Nanobody variants against an IucA/IucC-like protein

The target is a bacterial aerobactin siderophore biosynthesis IucA/IucC-like C-terminal domain-containing protein: MSEEMITREEEQFLNEHFRFFTDQHLQEPVLETVRATDLLSREGIEHVLNDLHLYLDSQSFLTTGSLLGKRFGYYAVTVPIVMMTVFDKFPDVSPGNVEYIRIDENPKWFPKFHLRDKTVSVPGEDREEWIVENMRHLFRDFLQPVLFHIHKTTRISKKVLWENTAIYLYWFYERKLPEWYEGEELEEKRKDFRYIIDELDGEPFGEQKNPFTYFESQPVLPSGARERKCCCLSYRLHEDSTFCKVCPHLKQMENMKK

The starting binder is a 126-residue nanobody: EVQLLESGGGEVQPGGSLRLSCAASGFTLSKYYASWYRQAPGKQREWVSTIFGQNITVYAESVKGRFTISRDNAKNTLYLQMSSLRAEDTAVYYCAASNPKFRSGSQNTADSVDYWGQGTLVTVKP

In silico complex, binder last:
Amino acid sequence: MSEEMITREEEQFLNEHFRFFTDQHLQEPVLETVRATDLLSREGIEHVLNDLHLYLDSQSFLTTGSLLGKRFGYYAVTVPIVMMTVFDKFPDVSPGNVEYIRIDENPKWFPKFHLRDKTVSVPGEDREEWIVENMRHLFRDFLQPVLFHIHKTTRISKKVLWENTAIYLYWFYERKLPEWYEGEELEEKRKDFRYIIDELDGEPFGEQKNPFTYFESQPVLPSGARERKCCCLSYRLHEDSTFCKVCPHLKQMENMKK
Amino acid sequence: EVQLLESGGGEVQPGGSLRLSCAASGFTLSKYYASWYRQAPGKQREWVSTIFGQNITVYAESVKGRFTISRDNAKNTLYLQMSSLRAEDTAVYYCAASNPKFRSGSQNTADSVDYWGQGTLVTVKP
Repeated sequence: MSEEMITREEEQFLNEHFRFFTDQHLQEPVLETVRATDLLSREGIEHVLNDLHLYLDSQSFLTTGSLLGKRFGYYAVTVPIVMMTVFDKFPDVSPGNVEYIRIDENPKWFPKFHLRDKTVSVPGEDREEWIVENMRHLFRDFLQPVLFHIHKTTRISKKVLWENTAIYLYWFYERKLPEWYEGEELEEKRKDFRYIIDELDGEPFGEQKNPFTYFESQPVLPSGARERKCCCLSYRLHEDSTFCKVCPHLKQMENMKK
Repeated sequence: EVQLLESGGGEVQPGGSLRLSCAASGFTLSKYYASWYRQAPGKQREWVSTIFGQNITVYAESVKGRFTISRDNAKNTLYLQMSSLRAEDTAVYYCAASNPKFRSGSQNTADSVDYWGQGTLVTVKP
């Protein structure tokens, strides 16, 4: 059994396209570091949520909880799942290895994802077994407990929190991957998505049912994005009440104008 | 036989442009990570740019916005279009190919390179 490493060029890819922390950022002032281990306790989640709530000047803990869940859903897709499908590598996502680092670059609260140890696992002969085991590491053992604590602290529904991840999962496989692959190679890369959506039950995600399968029935908008079933509440953070492009409130507002 | 053969090097004034080519034979370049490296006199070889997939490109910070990597799969050839050249770009430029299935156990991209070219010299006059 050989262990492999993420290469510096692969890290540069993640940094250029997503919110991934690399050594080039070590020269920037660090404003804050959130350790993933702090997210796995009620006390730790409460401290992060309270600090974020004040930083955002947020109108409610529901909105703050939704934003935090949206950030973690983004990271779960754009780092480990992207690495899985694009590089055939899966990072160590144990909480002791994951940090979220905010550097002095703009006032927006959107920390960069940092892996302390760069070791990755690679698939063996059974890719599906490798995928399901890594979904357990990423979701059952990490993200699901984090979302549970956000839910309990803020009372935001788990359905909103899971949908905050689903939007990025579907976006990556349906819209981002075609920017990089086409034809048979694209369909080969999309087999990971089909397995995750069609073949896995709730157990790898720490849930009774697969929390992502339902999103495939959501309408595809003219932009190519799928419409949300649940409002992410991001419009309450903007002074001018700007809705996200996939918000169900946009449809309700357009219908009222007729 | 596997071979990577660079061409297009030469002398250029600061601010000038050059286009490097790397013809691959003995394997299908598009199935590999295809890269450019460079080595200035007295310095370590450094990564410049890589292309993989259909058009996934990444660049070292020092060349971003000035260099463009590309590949012609029908000709099995890798290119580096260099513009806004500076004195510090003076180096021998190497073409490299890495099998995406090969595992080196190292973060250093060069440790995973399967095939190296012999290099082409680019000189940017002071």

The site is largely helical, mixing acidic target residues (Glu4, Glu9, Glu10, Glu16) with aromatic ones (Phe13, Phe87, Trp180, Tyr181). Numbering runs sequentially along each chain, with no antibody scheme. All structures and binding changes are computed, and none is confirmed by measurement. Each step mutates the best binder so far, called the parent sequence, and is compared with it.

Predicted affinity following Tyr33Trp/Lys101Asn/Arg103Gln/Gly105Met decreases sharply. In the parent's CDR3, Arg103 rests against target Glu4 and Gly105 hydrogen-bonds to it through the backbone. The variant cannot be placed reliably. Removing two positive charges near an acidic surface may hurt, but the four mutations cannot be separated.

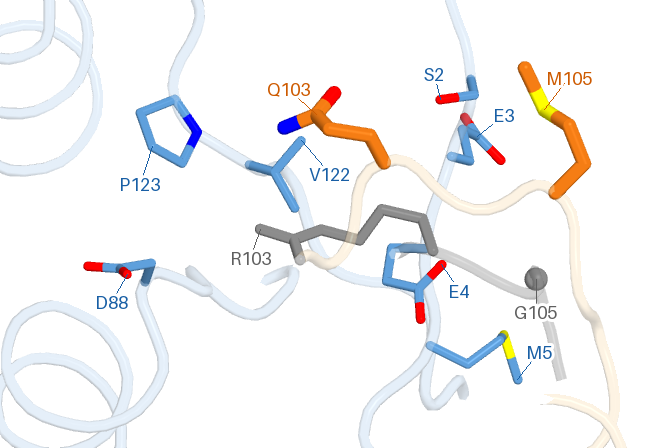
Arg103Gln and Gly105Met overlaid on the parent's pose near target Glu4 and Met5, with old side chains gray, new ones orange and target residues blue. These views use one predicted model apiece and draw its polar contacts as dashes; the text counts only contacts that most of the models share.

Once Arg103Lys is in place, the binder is predicted to bind more loosely. No dependable pose shows what becomes of the contact with target Glu4. Since lysine keeps the charge, arginine's reach or its flat guanidinium group probably matters.

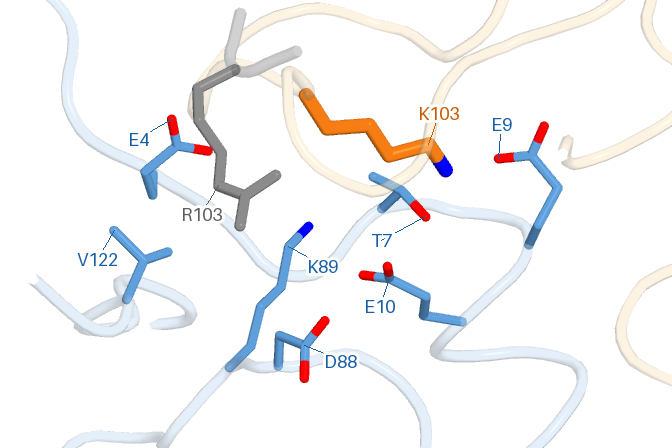
Arg103Lys with target Glu4, Thr7 and Glu9.

Given Thr109Trp, the variant is expected to far surpass the parent sequence in binding, and it is carried forward. Threonine hydrogen-bonds to target Glu9, whereas tryptophan lies across Arg8, Glu9 and Gln12. The binder shifts: its Tyr33 gains a hydrogen bond to target Glu10, while its Thr50 and Gln54 lose theirs to Glu9 and Trp180. The benefit could come from the broader packing or from the repositioning.

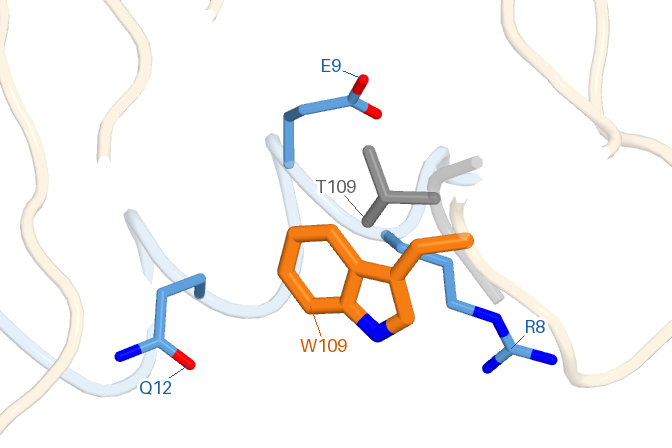
Thr109Trp with target Arg8, Glu9 and Gln12, the old binder overlaid on the new pose.

Introducing Val58Leu/Pro100Gly greatly lowers predicted affinity. In the parent, Val58 in CDR2 sits against target Gln12, Phe13 and Glu16, and the backbone of Pro100 in CDR3 bonds to target Lys89. Leucine may fit poorly or glycine may loosen the loop, but there is no trustworthy model of the variant to decide between them.

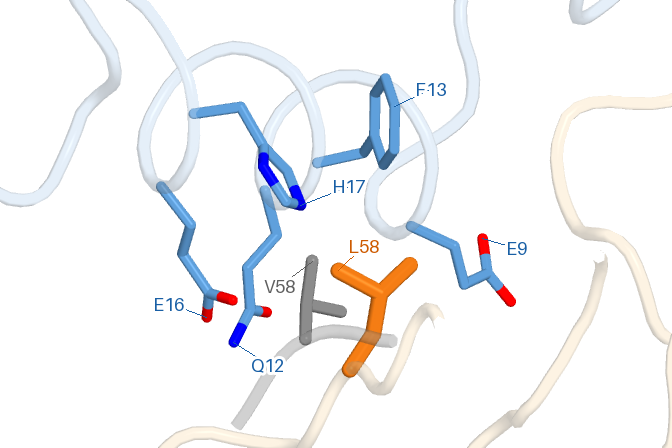
Val58Leu with target Gln12, Phe13 and Glu16.

Following Lys101Arg/Phe102Asn, the complex shows improved predicted binding, and both mutations are kept. Arg101 retains lysine's contact with target Glu4 and also reaches Val122. Asn102 forms a backbone hydrogen bond to Glu4, where phenylalanine only grazes target Thr7. Binder Gln54 also gains a bond to target Glu185. Either mutation could be responsible.

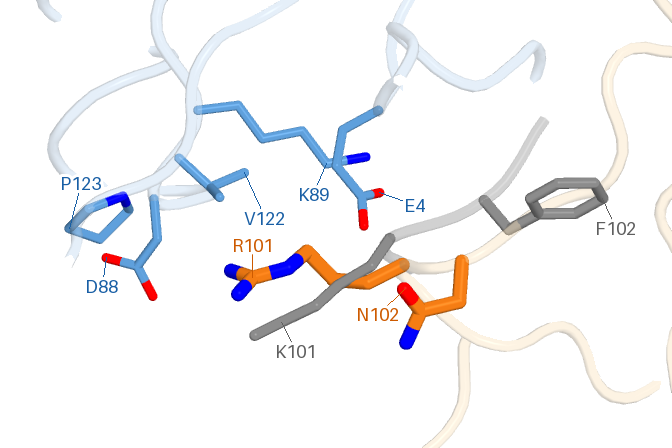
Lys101Arg and Phe102Asn with target Glu4 and Val122.

For Thr50Lys, the computed call is much weaker binding than the parent sequence. Thr50 in CDR2 lies against target Glu9, so lysine might seem a natural partner, yet the variant finds no convincing pose. There may be too little room for a long side chain.

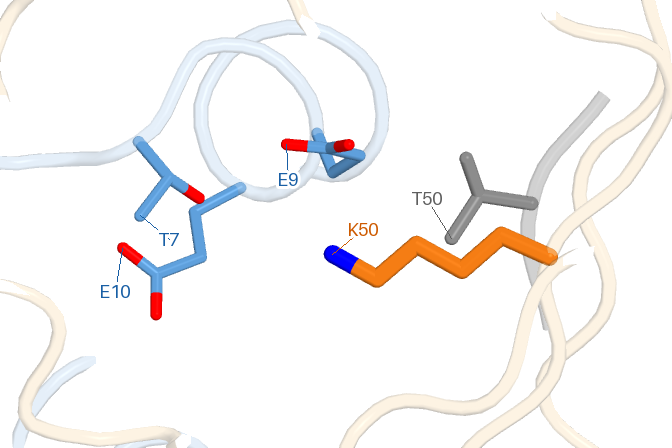
Thr50Lys with target Thr7, Glu9 and Glu10.

Modelled affinity following Phe52Gly decreases steeply. This CDR2 ring contacts target Glu9, Phe13 and Phe87, and without it the binder's placement is uncertain. Glycine presumably leaves a gap against the two target phenylalanines.

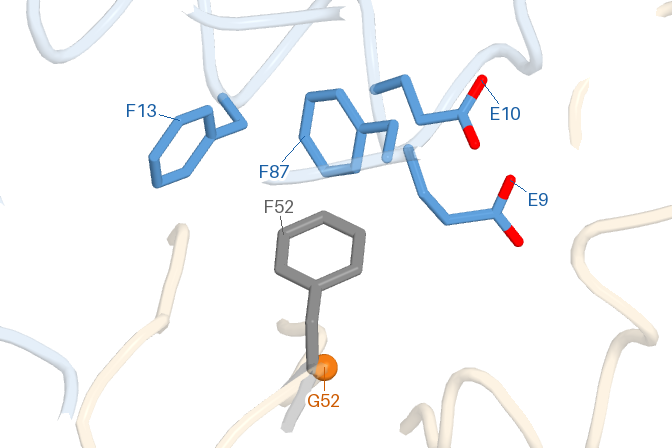
Phe52Gly with target Glu9, Phe13 and Phe87.

Once Arg101Tyr is made, the binder is predicted to bind about as before, so arginine stays. Tyrosine still touches target Glu4 and Val122 and adds Lys89, while binder Gln54 loses its hold on target Glu185. A positive charge seems dispensable at 101.

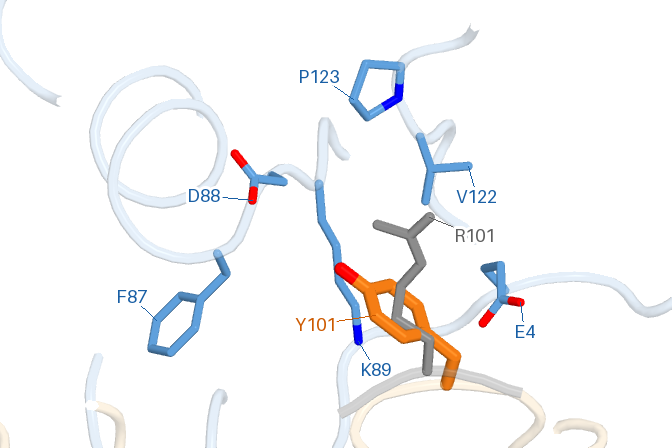
Arg101Tyr with target Glu4, Lys89 and Val122.

Given Phe52Leu/Gln54Gly/Val58Ile/Trp109Gly, the variant is expected to bind better, and it becomes the parent sequence. Leu52 keeps target Glu9 and Phe87 but trades Phe13 for Glu10, while Ile58 keeps target Gln12 and Phe13 but trades Glu16 for Glu9. Gly54 gives up the bond to target Glu185, and Gly109 makes no lasting contact.

Elsewhere, binder Asn55 and Tyr59 gain backbone hydrogen bonds to target Trp180 and Gln12 respectively, and framework Lys64 gains a salt bridge to target Glu16. A better seated CDR2 may outweigh the lost tryptophan, though no single mutation can take the credit.

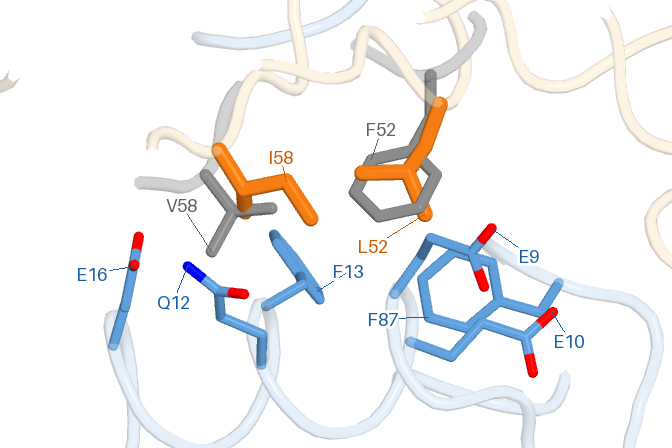
Val58Ile and Phe52Leu with target Glu9, Gln12, Phe13 and Phe87.

Introducing Thr50Pro/Leu52Ile/Gly54Tyr/Ile56Leu lowers predicted affinity by a wide margin. All four new residues touch the target: Pro50 at Glu9, Ile52 at Glu9, Phe13 and Phe87, Tyr54 at Tyr181 and Glu185, and Leu56 at Phe13 and Trp180. However, position 56 loses target Tyr181, and the backbone bonds that binder Asn55 and Tyr59 gained in the previous step disappear. That suggests CDR2's shape matters more than added side-chain contact.

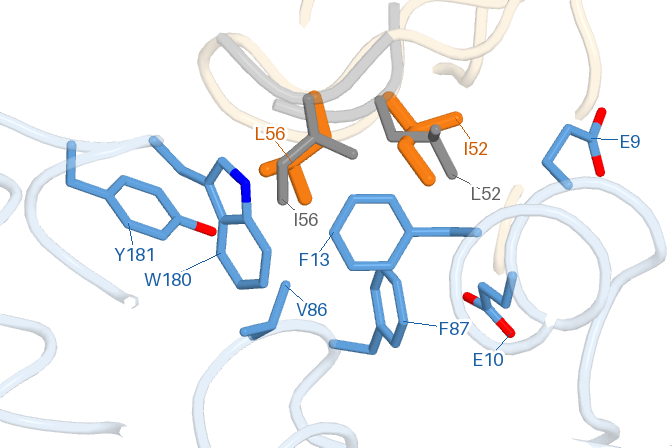
Ile56Leu and Leu52Ile with target Phe13, Phe87, Trp180 and Tyr181.

Following Asn108Asp, predicted binding is essentially unchanged, and the parent stands. This CDR3 position already lies against target Arg8, and aspartate adds a salt bridge. The cost of stripping water from the charges may cancel its benefit.

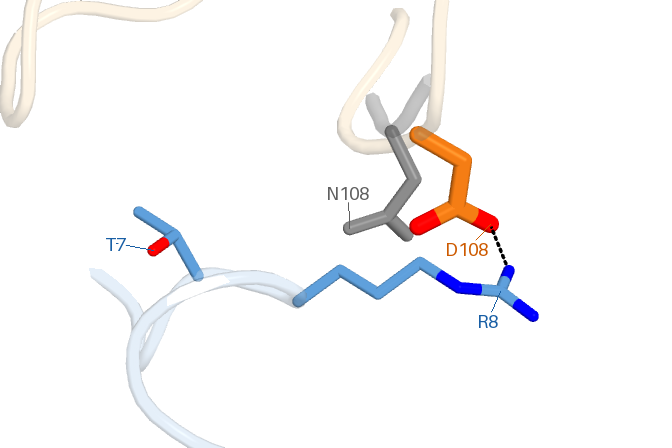
Asn108Asp with target Thr7 and Arg8.

For Tyr33Phe/Asn55Pro/Ser98Phe/Arg101Ala, the prediction is greatly weakened binding, with no reliable pose. Phe33 lacks the hydroxyl that can bond to target Glu10, and Pro55 could disturb the backbone pairing with target Trp180. Phe98 adds bulk near target Glu9, while Ala101 removes the side chain reaching target Glu4 and Val122. Any of these could contribute.

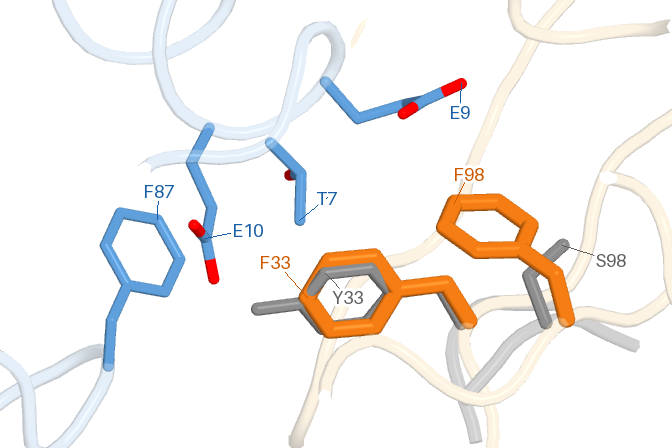
Tyr33Phe and Ser98Phe with target Glu9, Glu10 and Phe87.

Computed affinity following Tyr33Val decreases. The CDR1 tyrosine nestles against target Glu9, Glu10 and Phe87 and hydrogen-bonds to Glu10, whereas valine holds no consistent contact, probably because it is too short. Binder Arg103 also loses its salt bridge to target Glu9, and new contacts elsewhere do not compensate.

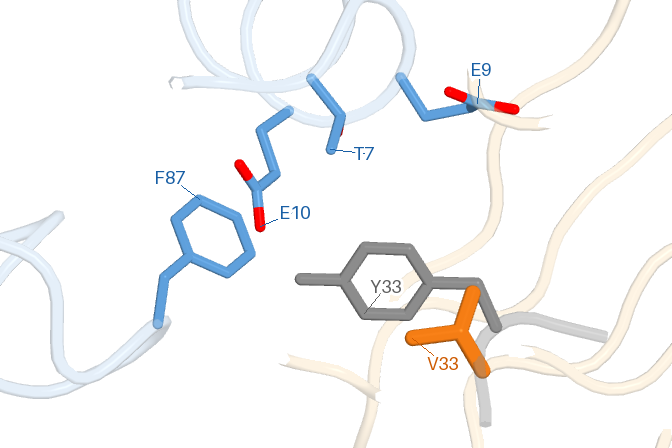
Tyr33Val with target Glu9, Glu10 and Phe87.

Once Asn55Arg is in place, modelled binding is much as before, and asparagine is retained. Arginine preserves the backbone pairing with target Trp180, adding hydrogen bonds to the target backbone at Pro178 and Glu179 and a salt bridge to Glu182. The shared main-chain contact seems to count for more than these extras.

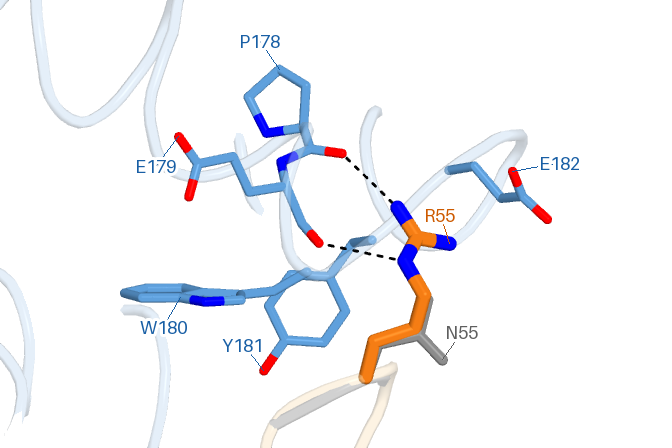
Asn55Arg with target Pro178, Glu179, Trp180 and Glu182.

Given Ile56Val, the variant is expected to roughly equal the parent sequence in binding, and it is not taken forward. Valine keeps the contacts with target Phe13, Trp180 and Tyr181 and also touches Val86. Either beta-branched side chain appears to suit this aromatic patch.

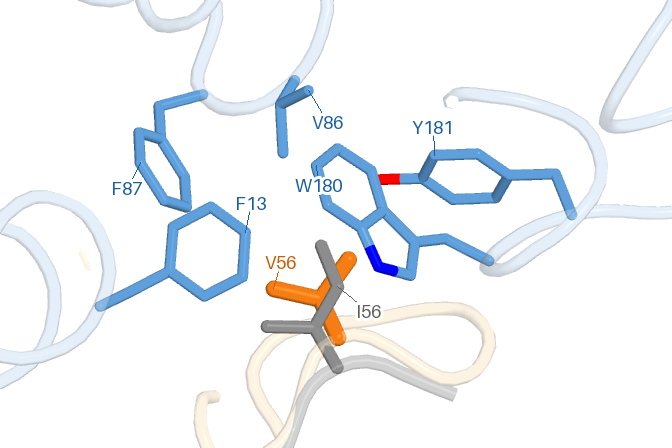
Ile56Val with target Phe13, Val86, Trp180 and Tyr181.

Introducing Ile56Leu/Tyr59Glu/Arg103His/Asn108Tyr lowers predicted affinity severely. Leu56 stays on the aromatic patch and Tyr108 on target Arg8. Glu59 loses the backbone bond to target Gln12 and brings negative charge near Glu16, while His103 exchanges target Thr7 and the Glu9 salt bridge for Ser2 and Glu4. The charge changes are plausible causes, but this step isolates neither.

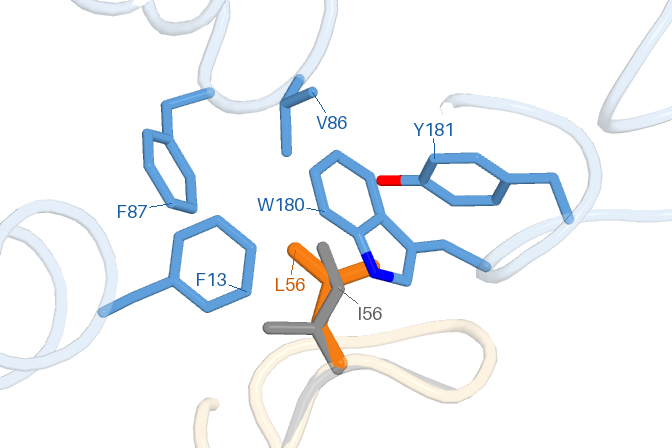
Ile56Leu with target Phe13, Phe87, Trp180 and Tyr181.

Following Asn55Met/Asn108Asp, the complex shows about the same predicted binding, and neither mutation is kept. Met55 maintains the packing and backbone bond with target Trp180, again suggesting tolerance at this position. Asp108 still touches target Arg8, this time without a salt bridge.

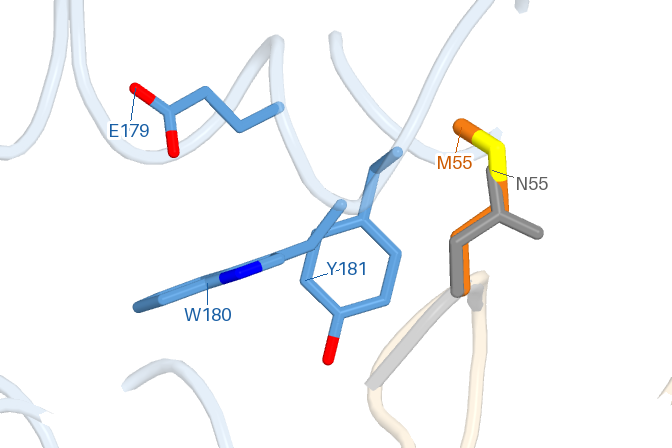
Asn55Met with target Glu179, Trp180 and Tyr181.

The best design overall carries Phe52Leu/Gln54Gly/Val58Ile/Lys101Arg/Phe102Asn/Thr109Gly relative to the start and is predicted to bind far better: EVQLLESGGGEVQPGGSLRLSCAASGFTLSKYYASWYRQAPGKQREWVSTILGGNITIYAESVKGRFTISRDNAKNTLYLQMSSLRAEDTAVYYCAASNPRNRSGSQNGADSVDYWGQGTLVTVKP

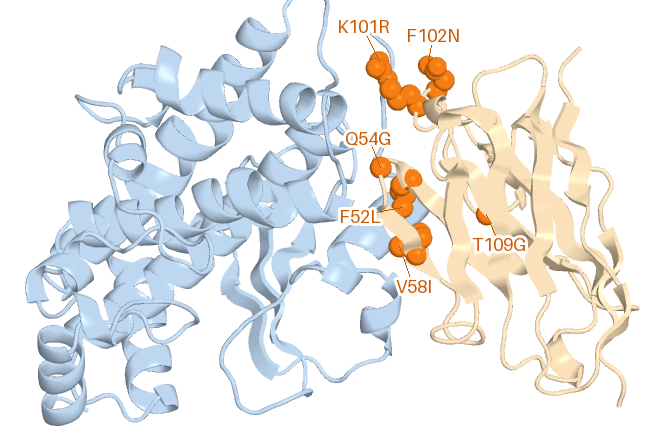
The final complex, with the target pale blue, the binder pale orange and side chains that differ from the start as orange spheres.

Against this target, the predictions favor a hydrophobic CDR2 face over target Phe13, Phe87, Trp180 and Tyr181: leucine or phenylalanine at 52, and isoleucine or valine at 56 and 58. They also favor a backbone that lets binder positions 55 and 59 bond to target Trp180 and Gln12. Along the target's acidic stretch, they favor binder Tyr33 at Glu10 and binder Arg103 at Glu9, with Arg101 and Asn102 supporting CDR3 against target Glu4.

Binder positions 55, 101 and 108 tolerate some substitution, though extra contacts there do not reliably improve predicted binding. Position 109 benefits from tryptophan in one setting but can be glycine alongside the altered CDR2. The changes to avoid, as modelled, are lysine at 50, glycine at 52, valine at 33 and even a conservative lysine at 103, along with combinations that disrupt CDR2's backbone hydrogen bonds to the target.